A surface that mixes exposed hydrophobic side chains with charged ones poses a double problem: a partner must cover the former while compensating the latter for the water they lose. This site on a nucleotidyltransferase domain-containing protein from Methanosarcinales presented that problem to a 94-residue minibinder. All structures and binding effects described here were computed, not measured.

Target sequence: MPEPPAPMQDKSVKTTELEPLPKGWEVVMYLKKVIRSLEIEAYKIFIFGSRARGESTVRSDYDFLILIKEKIDFEKKREVIRAVRRRMSERLIPVDMFIISTEEFEKYRTIVGNIVYSASREGIEI

Starting binder: QSGPLALADYQNKKGNYISATVRRFVEGGKPTDYTLSLLELTAKLNHKRKKITFKTLKQAKKAFKGVEKKYPPLTDEKELEEEYAKLEKLIKEE

In silico complex, binder last:
Amino acid sequence: MPEPPAPMQDKSVKTTELEPLPKGWEVVMYLKKVIRSLEIEAYKIFIFGSRARGESTVRSDYDFLILIKEKIDFEKKREVIRAVRRRMSERLIPVDMFIISTEEFEKYRTIVGNIVYSASREGIEI
Amino acid sequence: QSGPLALADYQNKKGNYISATVRRFVEGGKPTDYTLSLLELTAKLNHKRKKITFKTLKQAKKAFKGVEKKYPPLTDEKELEEEYAKLEKLIKEE
Repeated sequence: MPEPPAPMQDKSVKTTELEPLPKGWEVVMYLKKVIRSLEIEAYKIFIFGSRARGESTVRSDYDFLILIKEKIDFEKKREVIRAVRRRMSERLIPVDMFIISTEEFEKYRTIVGNIVYSASREGIEI
Repeated sequence: QSGPLALADYQNKKGNYISATVRRFVEGGKPTDYTLSLLELTAKLNHKRKKITFKTLKQAKKAFKGVEKKYPPLTDEKELEEEYAKLEKLIKEE
């Protein structure tokens, strides 16, 4: 429940009504806006995992893979991921995010058990 | 540039999201073709994609600009005009 209710009032909202969860495409659109605001040169963005497979629950994370042309260092990667997660959490959207280069994608996309393998097989390019 | 040349978002009559993307394909250091990709996503992320291939960026831009006549944009007007201007600049460089 997003707000503490006023006790004993018949409000415009019944106590059994829940604030609507975002539609999947609303999450996708917002993520793309957040990425664009950080001026990262995203080559491709994939959504993968349970949300892409149609196997998610309401509590499932949104799994995103951000493909970039040029490798960036670990500290920059962490800063970007942290910034994205912060922006998404402001809207109560749980996100797992991975940033890899096209070189890394080609290297890892055939390795069973690697997250890149999962994204390459089931991912939806957004 | 190796990423998308232009992006815009729309909503169709069903209330589903449409993402329009223009890409350039390069072979041997030279452009070979251009695509307009239209990705439709539902609230539950069911998806459908249509791609149209063009020989020139001018053709791809015309198709990209035509999408706003079919679906109302979610991308605001200023951003949409910026996307068109980016494509026009690239066309002049060809």

The binder laid its strands against the target's helical residues W25, V28, M29 and K32, and against a target strand bearing I124, E125 and I126. Each round mutated the best binder so far, the parent, and was judged against it.

Round 1 changed E to K at position 82 and E to Q at position 94, and predicted binding was stronger. Neither position, in the second helix and at the chain's end respectively, touched the target steadily before or after, so contacts did not explain the gain. This variant became the parent.

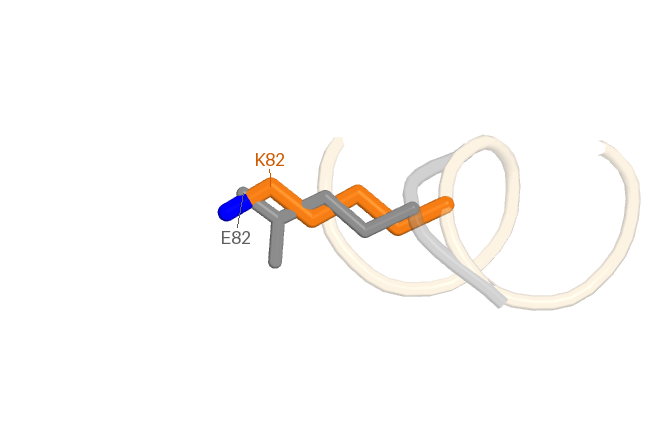
E to K at position 82, with the old side chain gray and the new orange; target residues, blue in other close-ups, are too distant to appear. Each close-up shows one of several predicted models, with close polar atoms joined by dashes; the description keeps to bonds found in a majority of the models.

Round 2, L to I at both positions 39 and 74, brought a large predicted loss. In the parent, L39 of the third strand rested on target I124 and I126, and loop residue L74 on target M29. The variant could not be placed reliably. Branching nearer the backbone may have spoiled the fit at either position.

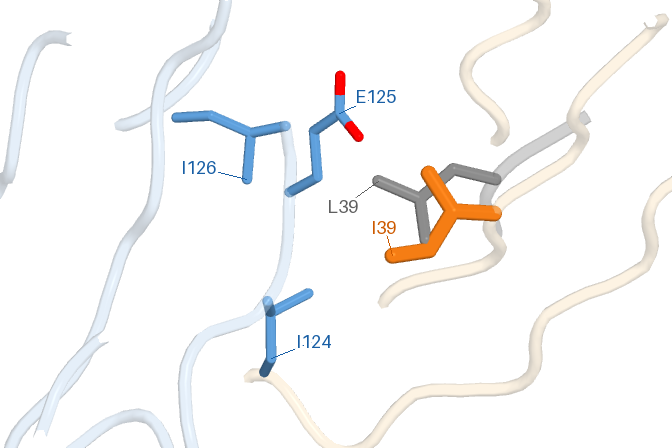
L to I at position 39, beside target I124, E125 and I126.

Round 3 combined D to S at position 9, Q to R at position 11 and L to E at position 39. It was predicted to bind far worse, with no dependable binding mode. Plausible causes were the loss of D9's salt bridge to target K32, a bulkier residue beside target W25, and a carboxylate facing the target's isoleucines.

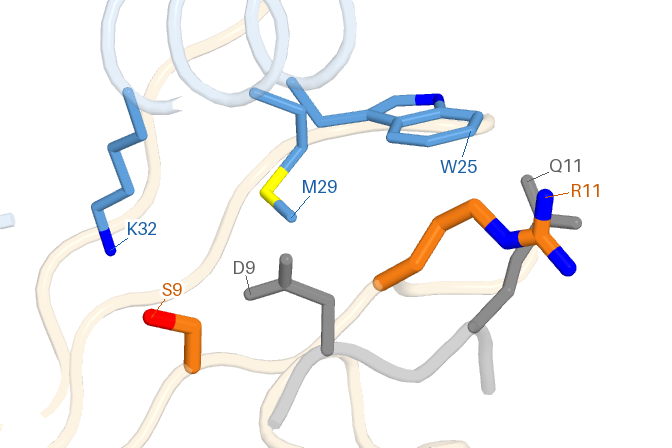
Q to R at position 11 and D to S at position 9, near target W25, M29 and K32.

In round 4, Q to M at position 1, Y to F at position 17 and L to F at position 41 made predicted binding much weaker. The complex was uncertain, but phenylalanine could not have kept Y17's hydrogen bond to target K32, and a ring replacing L41 may have crowded target V28.

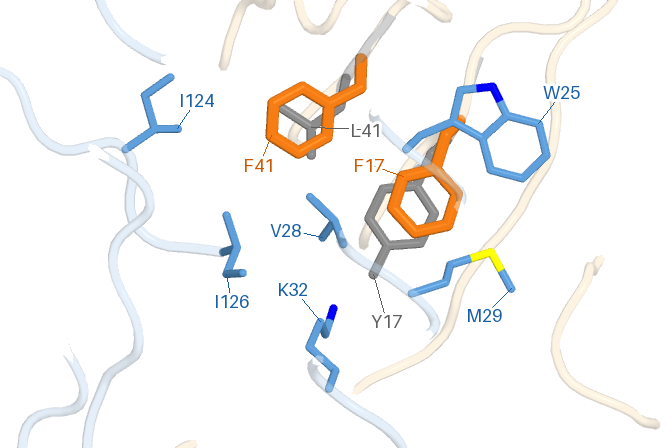
Y to F at position 17 and L to F at position 41, with target W25, V28, M29 and K32.

Round 5 introduced P to W at position 4, L to I at position 41 and A to Q at position 43, a set expected to hurt badly. No convincing arrangement emerged. P4 had only grazed the target, whereas L41 had covered target V28 and A43 had made a backbone hydrogen bond with target G24, close fits that new shapes perhaps disturbed.

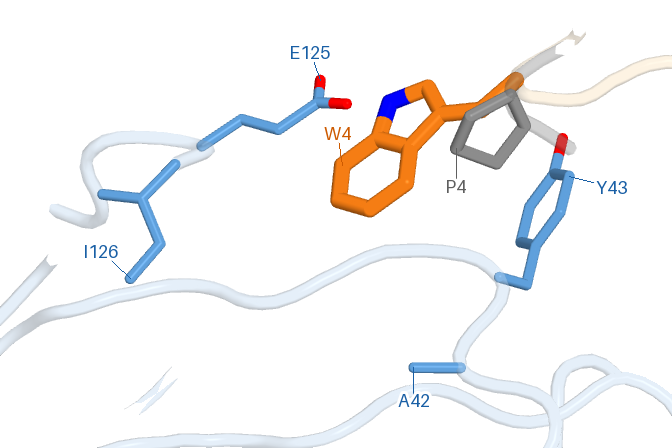
P to W at position 4, overlaid on the parent's pose near target A42 and Y43.

Round 6 paired L to I at position 45 with R to Q at position 49 and was predicted to be deleterious. On the fourth strand, I45 kept target G24 but traded target R51 for I47, while Q49 lost the arginine's hydrogen bond to the backbone of target E125. Binder R23 and L39 also lost packing, suggesting a wider loosening.

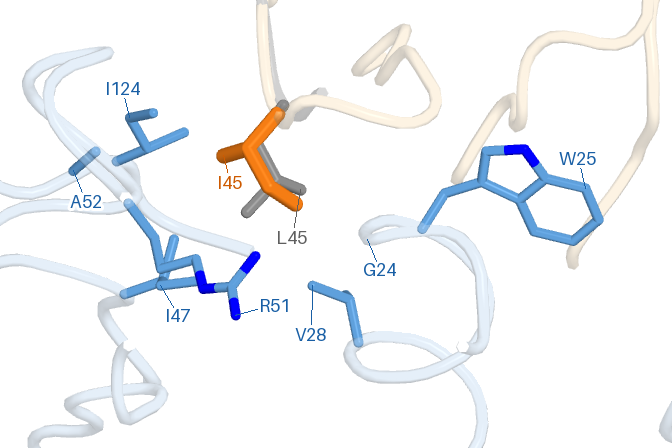
L to I at position 45, among target G24, I47 and R51.

Round 7 changed L to D at position 7, A to D at position 43 and G to S at position 66, for a predicted gain. L7 had merely brushed target R36, but D7 formed a salt bridge from the first strand to target K32. In its loop, D43 kept alanine's contacts with target K23 and G24 and added a hydrogen bond to W25. Binder L41 and L74 gained packing on target W25, and L45 on target I47. S66 made no steady contact, so the aspartates seemed the likelier contributors, though neither was tested alone. All three mutations were carried forward.

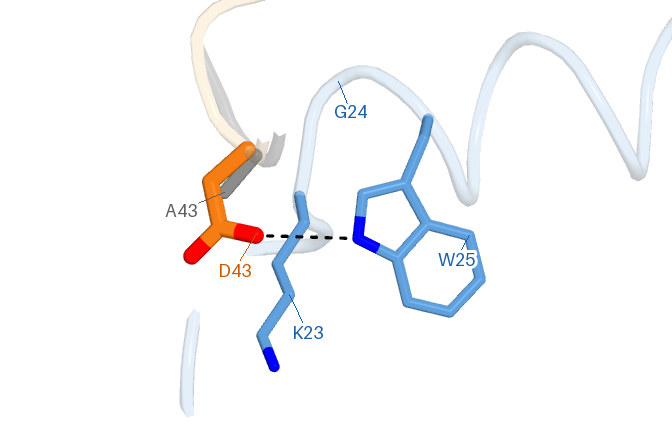
A to D at position 43, with target K23, G24 and W25.

With S to L at position 2, D to Q at position 43 and R to Y at position 49, round 8 was predicted to bind much worse. L2 reached target K69, and Y49 preserved the contacts with target E125. Q43 lay against target W25 and hydrogen-bonded to E26, but gave up the bonds to G24 and W25, suggesting a displaced binder loop.

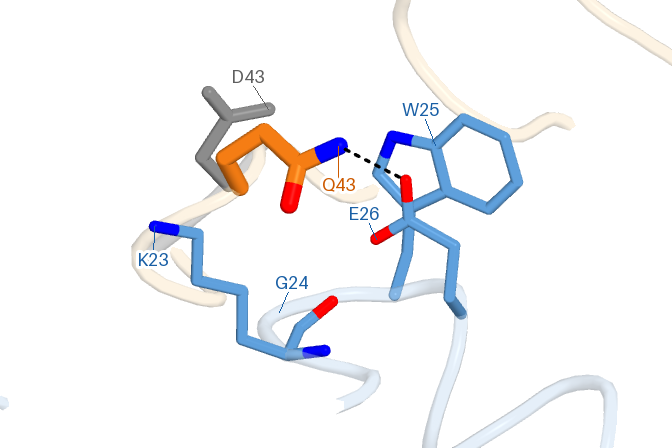
D to Q at position 43, beside target G24, W25 and E26.

Round 9, S to E at position 19 and L to H at position 41, was predicted to be roughly neutral. The binder, however, sat differently. Position 19 exchanged a hydrogen bond to target K32 for a salt bridge with R85, and position 41 left target W25 and V28 for F98. The tie therefore said little about the original site, and the parent stayed.

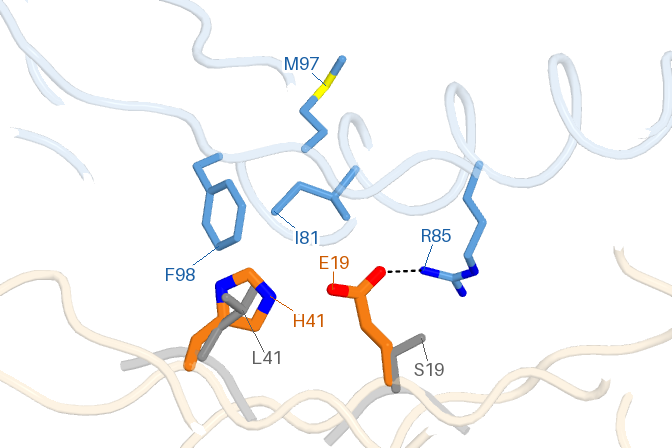
L to H at position 41 and S to E at position 19 near target R85 and F98, with the parent overlaid on the variant's pose.

Round 10 made three mutations: Q to T at position 11, R to K at position 23 and K to R at position 44. Predicted binding was weaker. Binder positions 11 and 44 had at most glancing contacts. The new lysine kept the salt bridge to target E125 but lost arginine's packing on target K44 and hydrogen bond to the target's Y43 backbone, so charge alone was apparently insufficient.

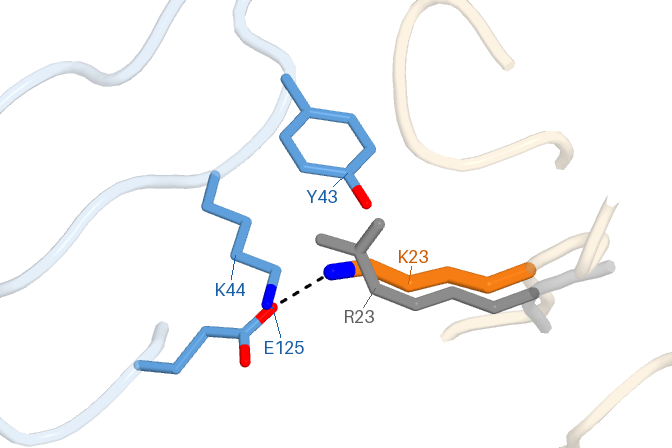
R to K at position 23, with target Y43, K44 and E125.

In round 11, Q to E at position 1, L to K at position 45 and R to M at position 49 produced a large predicted loss and no trustworthy complex. Lysine would have brought positive charge to where L45 nestled against target G24, I47 and R51, and methionine lacked arginine's hydrogen-bond donors for target E125.

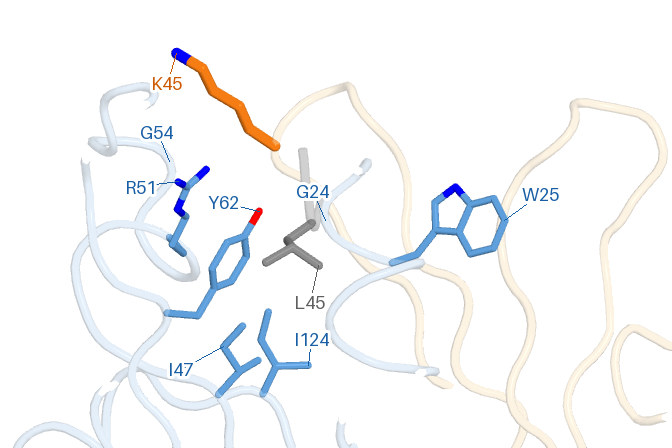
L to K at position 45, overlaid on the parent's pose near target G24, I47 and R51.

Round 12 tried D to S at position 43 with H to Q at position 47, which was expected to hurt. Q47 still leaned on target I124, and S43 retained target K23 and G24. Target W25, however, lost both the hydrogen bond from position 43 and the packing from binder L41, a likely source of the decline.

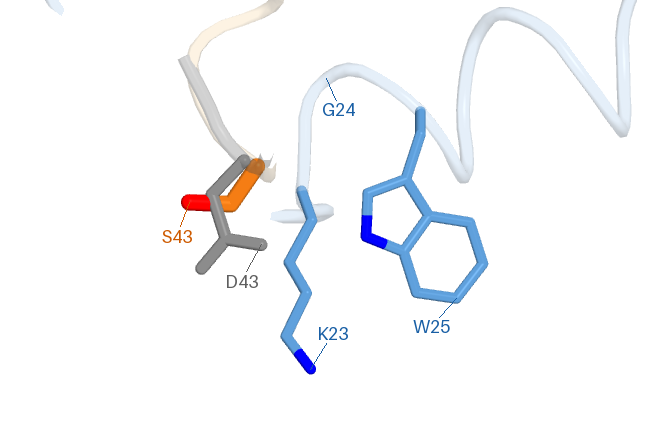
D to S at position 43, beside target K23, G24 and W25.

Round 13, T to I at position 42 and R to T at position 49, was predicted to be strongly deleterious. The binder's placement became unclear. T42 had scarcely met target W25, while threonine at position 49 was probably too short to reach target E125 as arginine and tyrosine had.

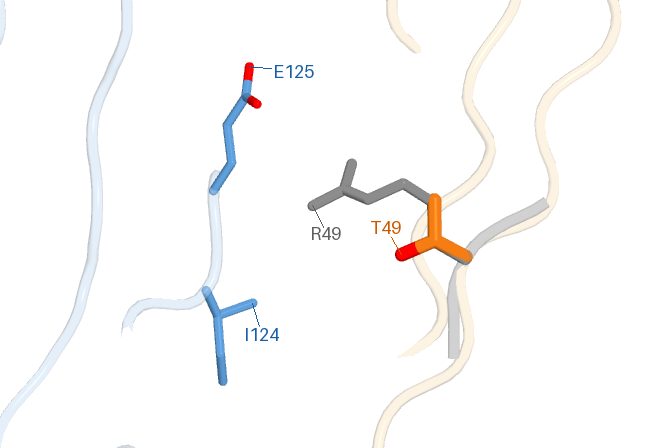
R to T at position 49, overlaid on the parent's pose by target I124 and E125.

Round 14 changed Q to E at position 1, H to Y at position 47 and L to N at position 74. Predicted binding was far weaker, and the geometry unresolved. Tyrosine may have been too large against target I124, and polar asparagine a poor cover for target W25 and M29.

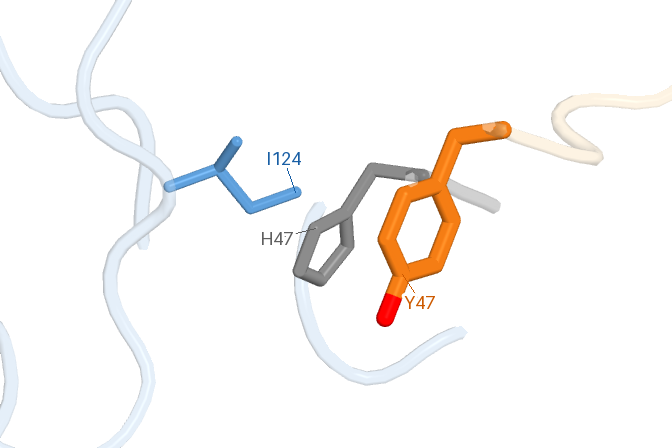
H to Y at position 47, overlaid on the parent's pose by target I124.

Round 15 joined P to W at position 4, Y to F at position 17 and D to V at position 43, and the predicted loss was large. The binder moved, setting W4 on target S89 and F17 on target F74 and R78. Removing the groups that had hydrogen-bonded to target K32 and W25 may have erased its preference for the original site.

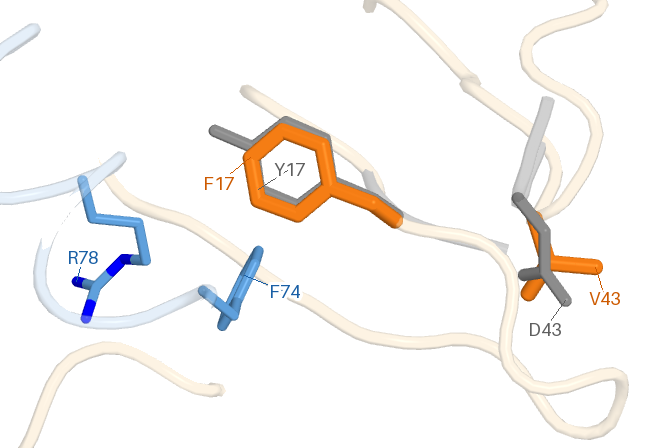
Y to F at position 17 and D to V at position 43, with target F74 and R78 and the parent overlaid on the variant's pose.

In round 16, L to M at position 41, D to F at position 43 and L to Y at position 45 were expected to hurt severely. Y45 gained contacts, including target V28 and Y62, but M41 only skimmed target W25 and V28, and F43 abandoned aspartate's hydrogen bonds to rest on target P22. The added packing apparently could not repay those losses.

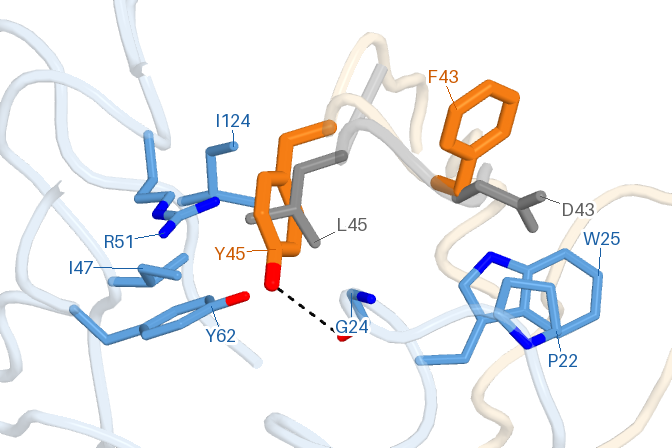
L to Y at position 45 and D to F at position 43, among target P22, G24, W25 and Y62.

Round 17 brought D to K at position 7, D to E at position 43 and E to K at position 81, and was predicted to bind worse. K7 faced target K32 with a like charge in place of a salt bridge. E43 lost the hydrogen bond to target W25, perhaps because of its extra length. Position 81 made no steady contact either way.

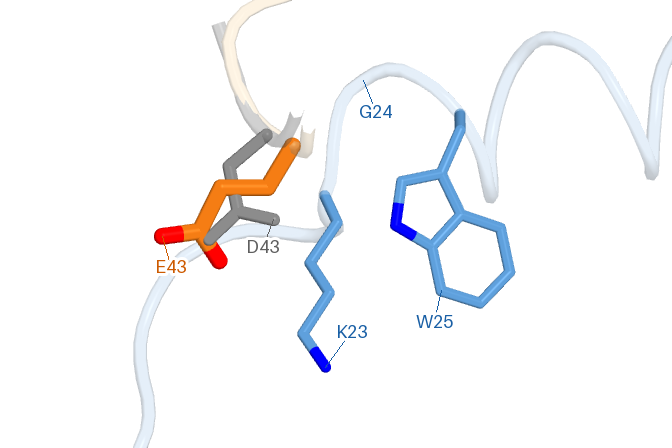
D to E at position 43, with target K23, G24 and W25.

The best design was thus that of round 7, carrying D7, D43, S66, K82 and Q94. It had a confidently modelled interface and was predicted to bind far better than the starting binder.

Final binder: QSGPLADADYQNKKGNYISATVRRFVEGGKPTDYTLSLLELTDKLNHKRKKITFKTLKQAKKAFKSVEKKYPPLTDEKELEKEYAKLEKLIKEQ

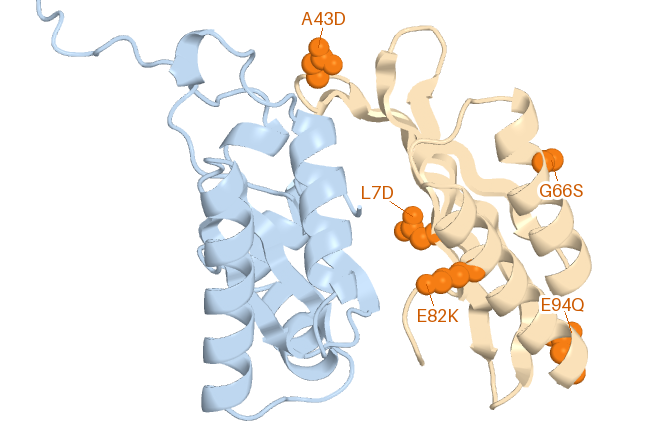
The final complex, with the target pale blue, the binder pale orange and side chains changed from the start as orange spheres.

Because mutations always came in groups, the lessons for single positions remained inferences. The predictions favored a fitted hydrophobic layer: binder Y17 and L74 over target W25 and M29, L41 on target W25 and V28, L45 against target G24, I47 and R51, and L39 and H47 at target I124.

Around that layer they favored precise polar partners. Target K32 was met by binder D7 and D9 and the hydroxyls of Y17 and S19. Target E125 was held by the long side chains of binder R23 and R49. At binder position 43, aspartate alone among the residues tried was modelled hydrogen-bonding to both target G24 and W25.

The predictions generally disfavored designs that reshaped or charged the interface leucines, shortened the arginines, enlarged position 43, removed the hydroxyl of Y17 or set a positive charge beside target K32.